Minibinder variants against a bacterial IPExxxVDY family protein

Target, the IPExxxVDY family protein: MELDYIANINGHDENLVRLYNFNKAEAIKFRNLLKETIIEKRQKLDLSEVDFIEPRNCNLIFGLFKSDEGILTKDNETFFCILTLSGFETMLKLIAPFCEKETRSYQYLYDIDNPTDLLFCPSATSYEE

Starting binder: GLSVRELLEKLVKELSGAKTEKEAYRIHKRYKRAIFKAFFRENGKTDGLISFEDSKKLVAIVKEFLKENKGAFKGVSLETVLSAAEAVFSL

Co-folded model of the target and the binder:
Amino acid sequence: MELDYIANINGHDENLVRLYNFNKAEAIKFRNLLKETIIEKRQKLDLSEVDFIEPRNCNLIFGLFKSDEGILTKDNETFFCILTLSGFETMLKLIAPFCEKETRSYQYLYDIDNPTDLLFCPSATSYEE
Amino acid sequence: GLSVRELLEKLVKELSGAKTEKEAYRIHKRYKRAIFKAFFRENGKTDGLISFEDSKKLVAIVKEFLKENKGAFKGVSLETVLSAAEAVFSL
Repeated sequence: MELDYIANINGHDENLVRLYNFNKAEAIKFRNLLKETIIEKRQKLDLSEVDFIEPRNCNLIFGLFKSDEGILTKDNETFFCILTLSGFETMLKLIAPFCEKETRSYQYLYDIDNPTDLLFCPSATSYEE
Repeated sequence: GLSVRELLEKLVKELSGAKTEKEAYRIHKRYKRAIFKAFFRENGKTDGLISFEDSKKLVAIVKEFLKENKGAFKGVSLETVLSAAEAVFSL
């Protein structure tokens, strides 16, 4: 499973953080890790510390908050995905189909009016490919 | 929930007031999730996943509807509206 950031993907100051190039087994590992860390332990999840996730050009940290903020950054290098508990429970539901079967389809992991989207795309490759 | 057609009608109504490319883009983005959800419901998609083929089909549907309603766009060109739709709905 790889992690990257693509700035200004459409010429409209829109950005994309991607979790990509993964199989069903990796989707299951990610779902279990997110559920255990965020939902059960109420702790932040830093993806740079996860052995099956390869950061390419950024870091992503998941954290609980009182409101669904989406992806925030000060430096375009470290990104924070800040959601409520309900926001992360919805994220787990959106991940679930990728744990049930191998697929080439994709999904956005939140629906927030924020200039940065979070993409979950198993069949995607490096942006330069 | 509203149908793809009903959501597209609302989208065109909001776009009629758009004066810039940025406004057109943001208006499309506000409708993106609702339109995808309605599209999946109408096409019997049970897994809630977005295939690249479904994304292409939806982009074509949205663009064709916008072309049919080109007379509504006063502040921005049809080309600008179509470009914004492609950017929002294709990913």

All structures and binding outcomes here are computer predictions, not measurements.

The starting binder is the first reference, the design against which a candidate is compared. The first candidate carries L49Y, in a binder loop where leucine rests against target P97, F98, T103 and S105. The mutation is computed to be unfavorable. The candidate cannot be placed reliably on the target, so its contacts are unknown. Tyrosine may be too bulky or polar for this partly hydrophobic patch.

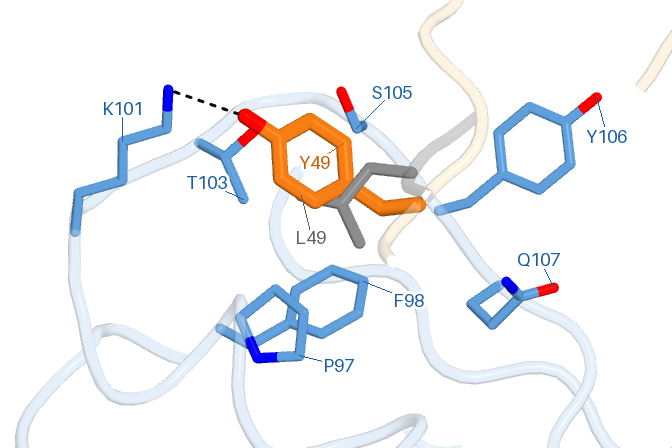
L49Y near target P97, F98, T103 and S105, with the old side chain in gray, the new one in orange and target residues in blue. In every panel, a dashed line is a polar contact in that particular model; the discussion ignores those that don't recur across predictions.

A87L changes an alanine in binder helix 4 that touches target N10 and hydrogen bonds to it through the backbone. Predicted binding is essentially unchanged, and the reference keeps alanine. Leucine makes the same contacts, so its extra bulk seems to add little. Elsewhere, binder L91 gains a backbone hydrogen bond to target Y108 but leaves target L119, and binder F52 leaves target C121.

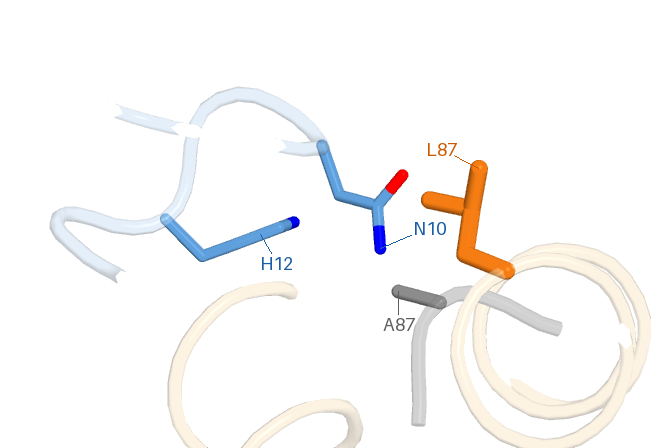
A87L beside target N10 and H12.

L49H puts histidine in place of the loop leucine that lies on target P97, F98, T103 and S105. It is predicted to diminish binding, and leucine stays. Again no dependable bound structure emerges. Both replacements have flat rings with polar groups, which suggests that this patch prefers an aliphatic side chain.

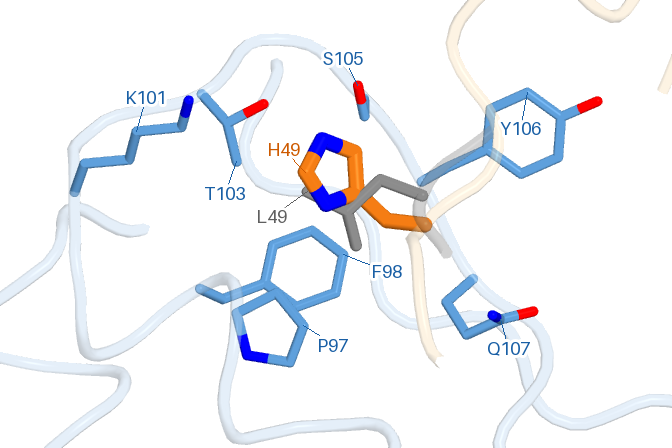
L49H with target P97, F98, T103 and S105.

In binder helix 2, R33F replaces an arginine that lies against target D111, forms a salt bridge with it and hydrogen bonds to the backbone of target Y110. The mutation is computed to be strongly favorable, and this candidate becomes the reference. Phenylalanine gives up the polar bonds and packs against target Y108 and D111, while binder K32 gains a salt bridge to target D117. Nonpolar contact with the tyrosine and the neighboring charge pair probably outweigh what is lost.

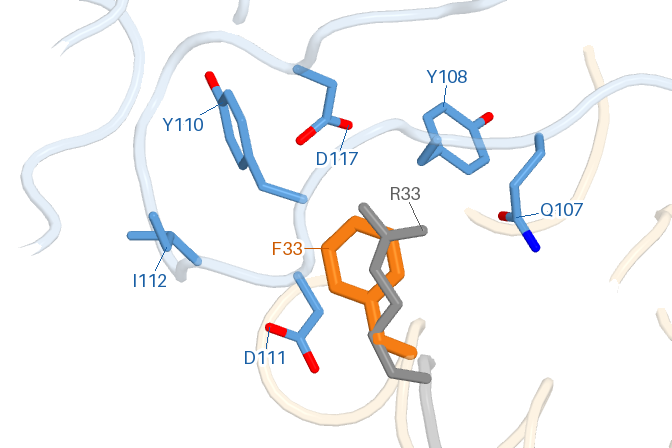
R33F among target Y108, Y110, D111 and D117.

L91V shortens the binder's C-terminal residue, which in the reference touches target Y106 and L119. The change is predicted to boost binding and is carried forward. Valine touches the same residues, so the contacts do not explain the gain.

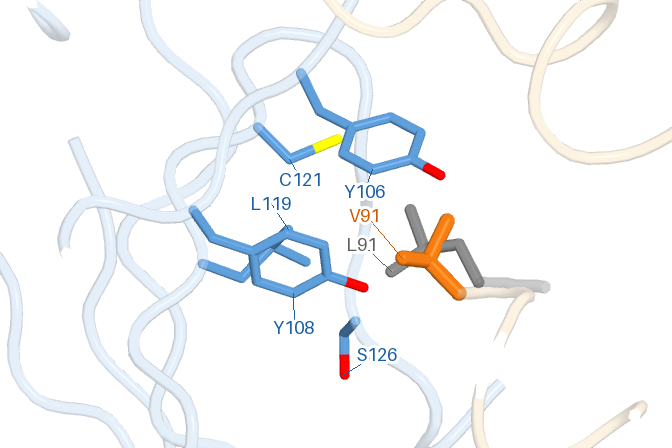
L91V near target Y106 and L119.

K32M removes the charge from a helix 2 lysine that lies along target Y108, hydrogen bonds to it and pairs with target D117. It is computed to be strongly unfavorable and is dropped. Methionine keeps the packing against Y108 but makes neither polar interaction, so hydrophobic contact alone appears insufficient here.

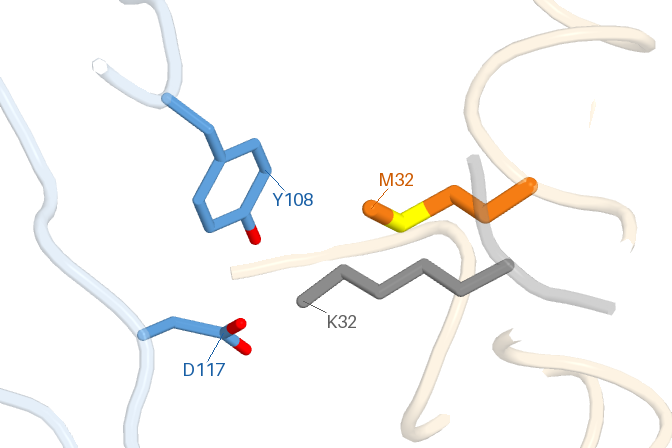
K32M with target Y108 and D117.

F33N puts a small polar side chain where the binder's phenylalanine meets target Y108 and D111. This candidate is predicted to diminish binding, and F33 stays. Asparagine touches and hydrogen bonds to D111 but does not reach Y108, and binder K32 loses its hydrogen bond to that tyrosine. The new bond probably cannot make up for the lost packing.

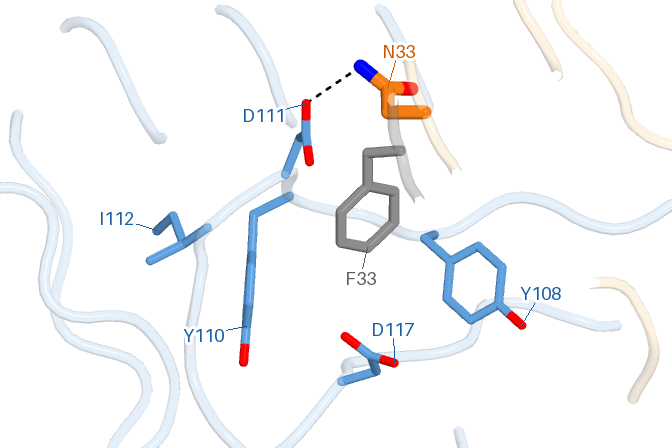
F33N beside target Y108 and D111.

S51Q lengthens a binder loop serine that only grazes target S105 and Y106. The mutation is predicted to diminish binding sharply and is not kept. Glutamine makes equally little contact, leaving the loss unexplained. One possibility is that serine supports the loop shape that lets adjacent binder I50 pair its backbone with that of target Y106.

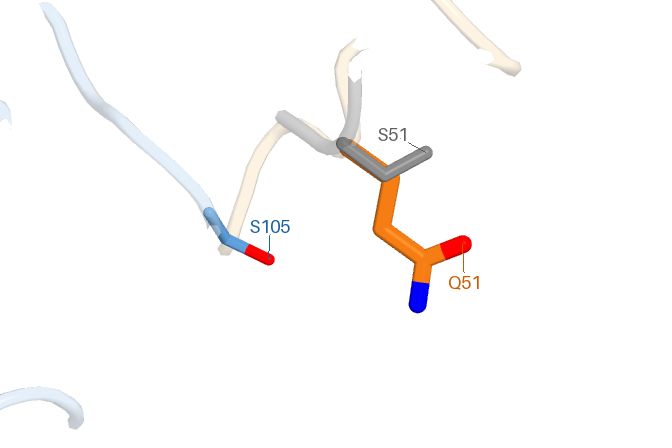
S51Q next to target S105.

The next candidate combines E21R, L49R and S51R. In the reference, E21 in binder helix 2 just brushes target N10, L49 sits on target P97, F98, T103 and S105, and S51 skims target S105 and Y106. Together the mutations are computed to be strongly unfavorable, and none is retained. The modelled placement is too uncertain to give contacts. A charge on the leucine's patch is a plausible cause, but the three effects cannot be separated.

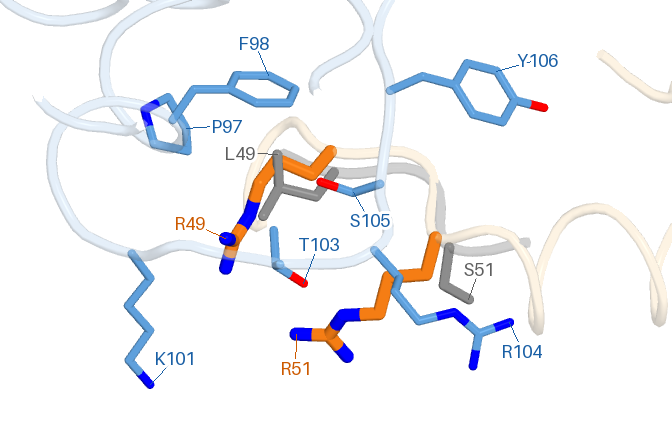
L49R and S51R with target P97, F98, T103, S105 and Y106.

S51E introduces an acid at the loop serine on the fringe of target S105 and Y106. It is computed to be unfavorable, so serine remains. Glutamate hardly engages the target either, although binder K37 gains contact with target D111. Since both glutamine and glutamate fare worse than serine, size or loop conformation may matter more than charge.

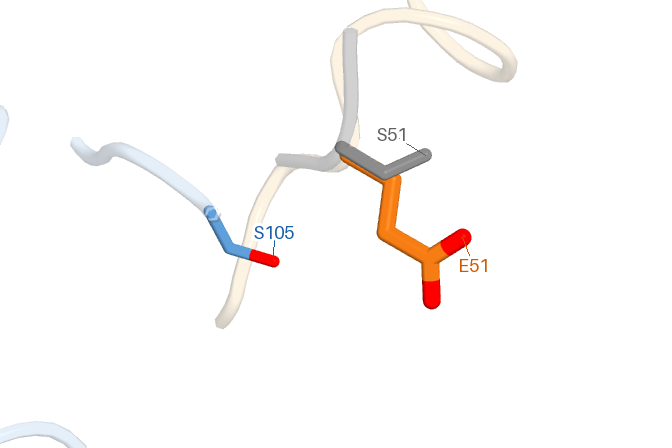
S51E beside target S105.

D47P replaces a binder loop aspartate that, in this reference, makes only glancing contact with target P97. The mutation is predicted to diminish binding greatly and is discarded. Proline has no consistent contact with the target. With so little direct contact to lose, the cost may come from a change in the loop that presents binder G48, L49 and I50.

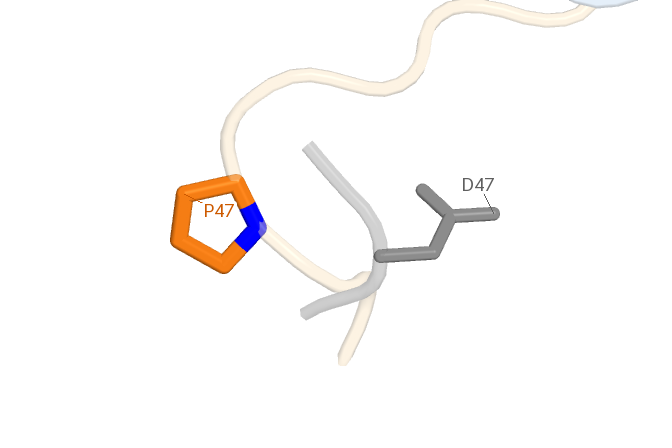
D47P, with the old binder overlaid on the new pose and no target residue close enough to draw.

F33R returns arginine to the helix 2 position where phenylalanine contacts target Y108 and D111. The reversal is computed to be unfavorable, and the reference is unchanged. Arginine touches both residues, hydrogen bonds to the backbone of target Y110 and forms salt bridges with target D111 and D117, while binder K32 loses its hydrogen bond to Y108. A nonpolar side chain seems to suit the site better despite these added bonds, perhaps because stripping water from a charged group is costly.

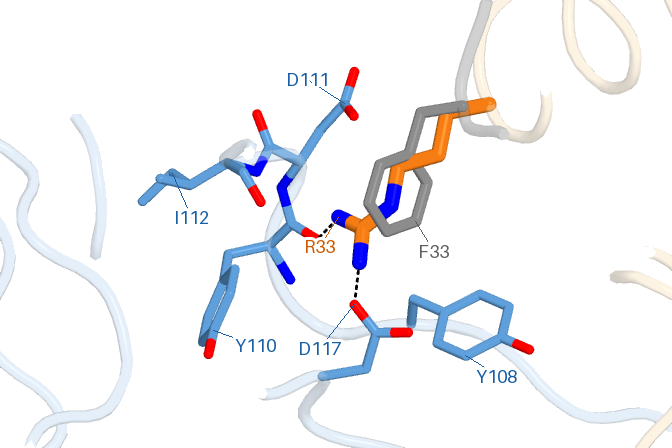
F33R among target Y108, Y110, D111 and D117.

K32R keeps the positive charge of the lysine that pairs with target D117 and both touches and hydrogen bonds to target Y108. It is predicted to boost binding and joins the reference. Arginine retains the packing and the salt bridge, though not the hydrogen bond. Salt bridges also appear from binder R30 to target D113 and from binder D47 to target K101, and binder F33 reaches target Y110. The broad, flat guanidinium group may fit better between the tyrosine and the aspartate.

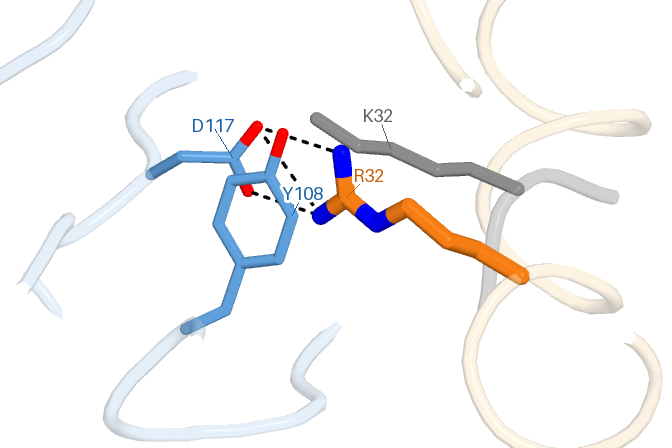
K32R with target Y108 and D117.

R32L swaps that arginine, with its packing against target Y108 and salt bridge to target D117, for a branched hydrophobic residue. The candidate is computed to be strongly unfavorable, and R32 stays. Leucine still touches Y108 but cannot pair with D117. Nearby, binder K29 loses a hydrogen bond to the backbone of target N114, and binder R30 and F33 lose their contacts with target D113 and Y110, respectively. As with methionine, the likely problem is the missing positive charge.

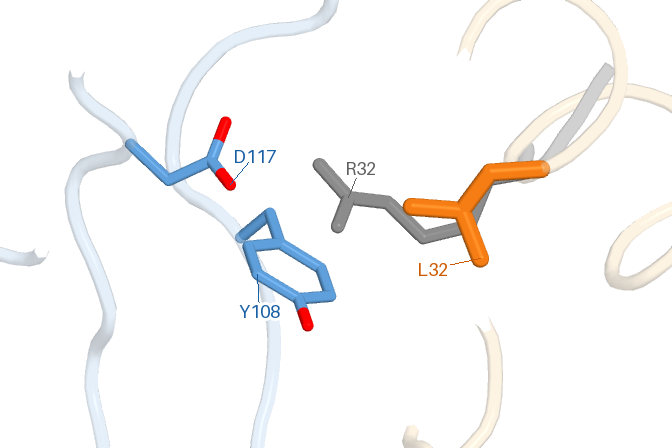
R32L beside target Y108 and D117.

F33M, T80S and V91L come together in one candidate. Binder F33 now contacts target L94, Q107, Y108, Y110 and D111, T80 in binder helix 4 has no lasting target contact, and binder V91 touches target Y106 and L119. The combination is predicted to boost binding and becomes the reference. M33 packs against Y108 and D111, S80 stays out of steady contact, and L91 keeps valine's partners. The contacts do not explain the gain, and no single mutation can be credited, particularly as valine is favored over leucine when that change is made alone in an earlier reference.

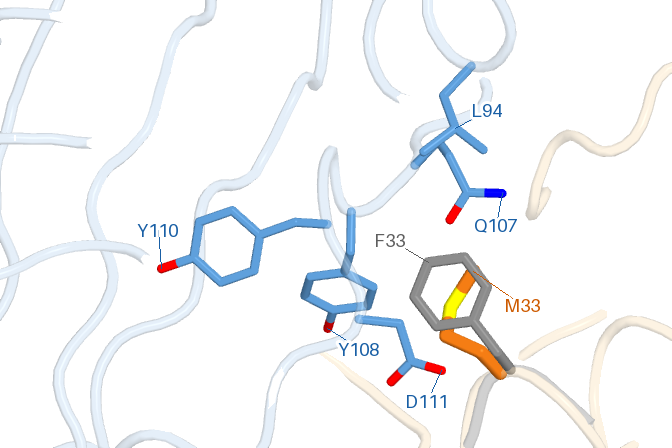
F33M with target L94, Q107, Y108, Y110 and D111.

D47L replaces the loop aspartate, which in this reference lies against target K101 and forms a salt bridge with it. The mutation is computed to be strongly unfavorable and is not kept. Leucine merely brushes target Q107. Binder M33 and I50 both lose contact with target Y108, although I50 gains target Q107 and binder Y25 gains target N10. The lost salt bridge may contribute, but proline is also costly in a reference without that bridge, so aspartate may help shape the loop as well.

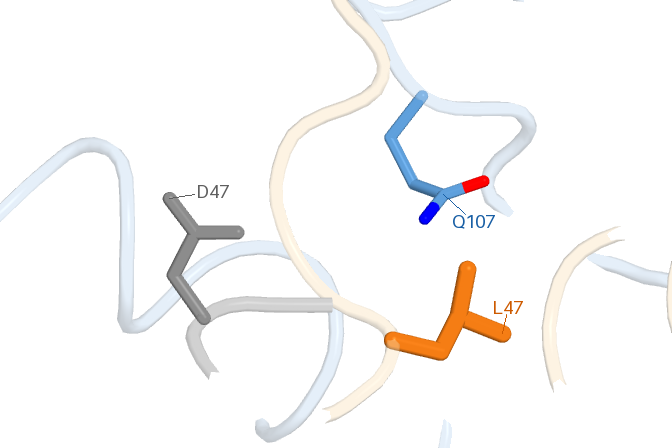
D47L near target Q107, with the old binder overlaid on the new pose.

The best design overall is the candidate that adds F33M, T80S and V91L. It differs from the start by K32R, R33M and T80S, has a confidently modelled interface, and is predicted to bind far better.

Final binder: GLSVRELLEKLVKELSGAKTEKEAYRIHKRYRMAIFKAFFRENGKTDGLISFEDSKKLVAIVKEFLKENKGAFKGVSLESVLSAAEAVFSL

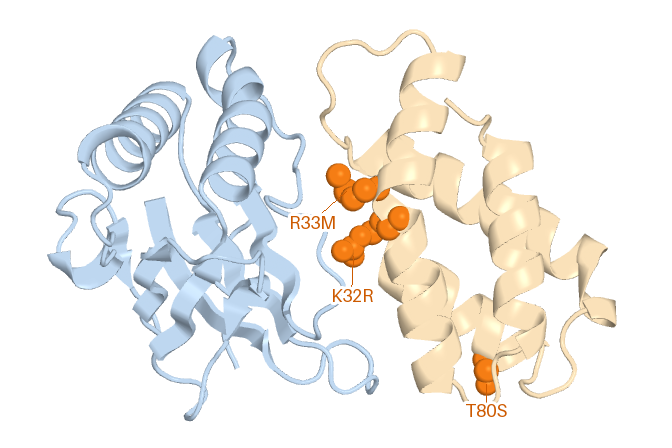
The whole final complex, with the target in pale blue, the binder in pale orange and the side chains that differ from the start as orange spheres.

Against this target, the predictions favor a positive charge next to a sizable nonpolar residue on binder helix 2. Position 32 does best as arginine, followed by lysine, lying on target Y108 and pairing with target D117. Position 33 favors phenylalanine over arginine or asparagine, and methionine serves in the best design, though it is tested only in combination.

In the binder loop, the predictions favor aspartate at 47, leucine at 49 against target P97 and F98, and a small serine at 51, around the backbone hydrogen bonds from binder G48 and I50 to target Q107 and Y106. Binder position 91 accommodates valine or leucine against target Y106 and L119, while leucine at 87 brings no predicted gain. The changes to avoid are neutral side chains at 32, polar ones at 33, proline or leucine at 47, polar rings at 49 and longer side chains at 51, even though that serine scarcely meets the target.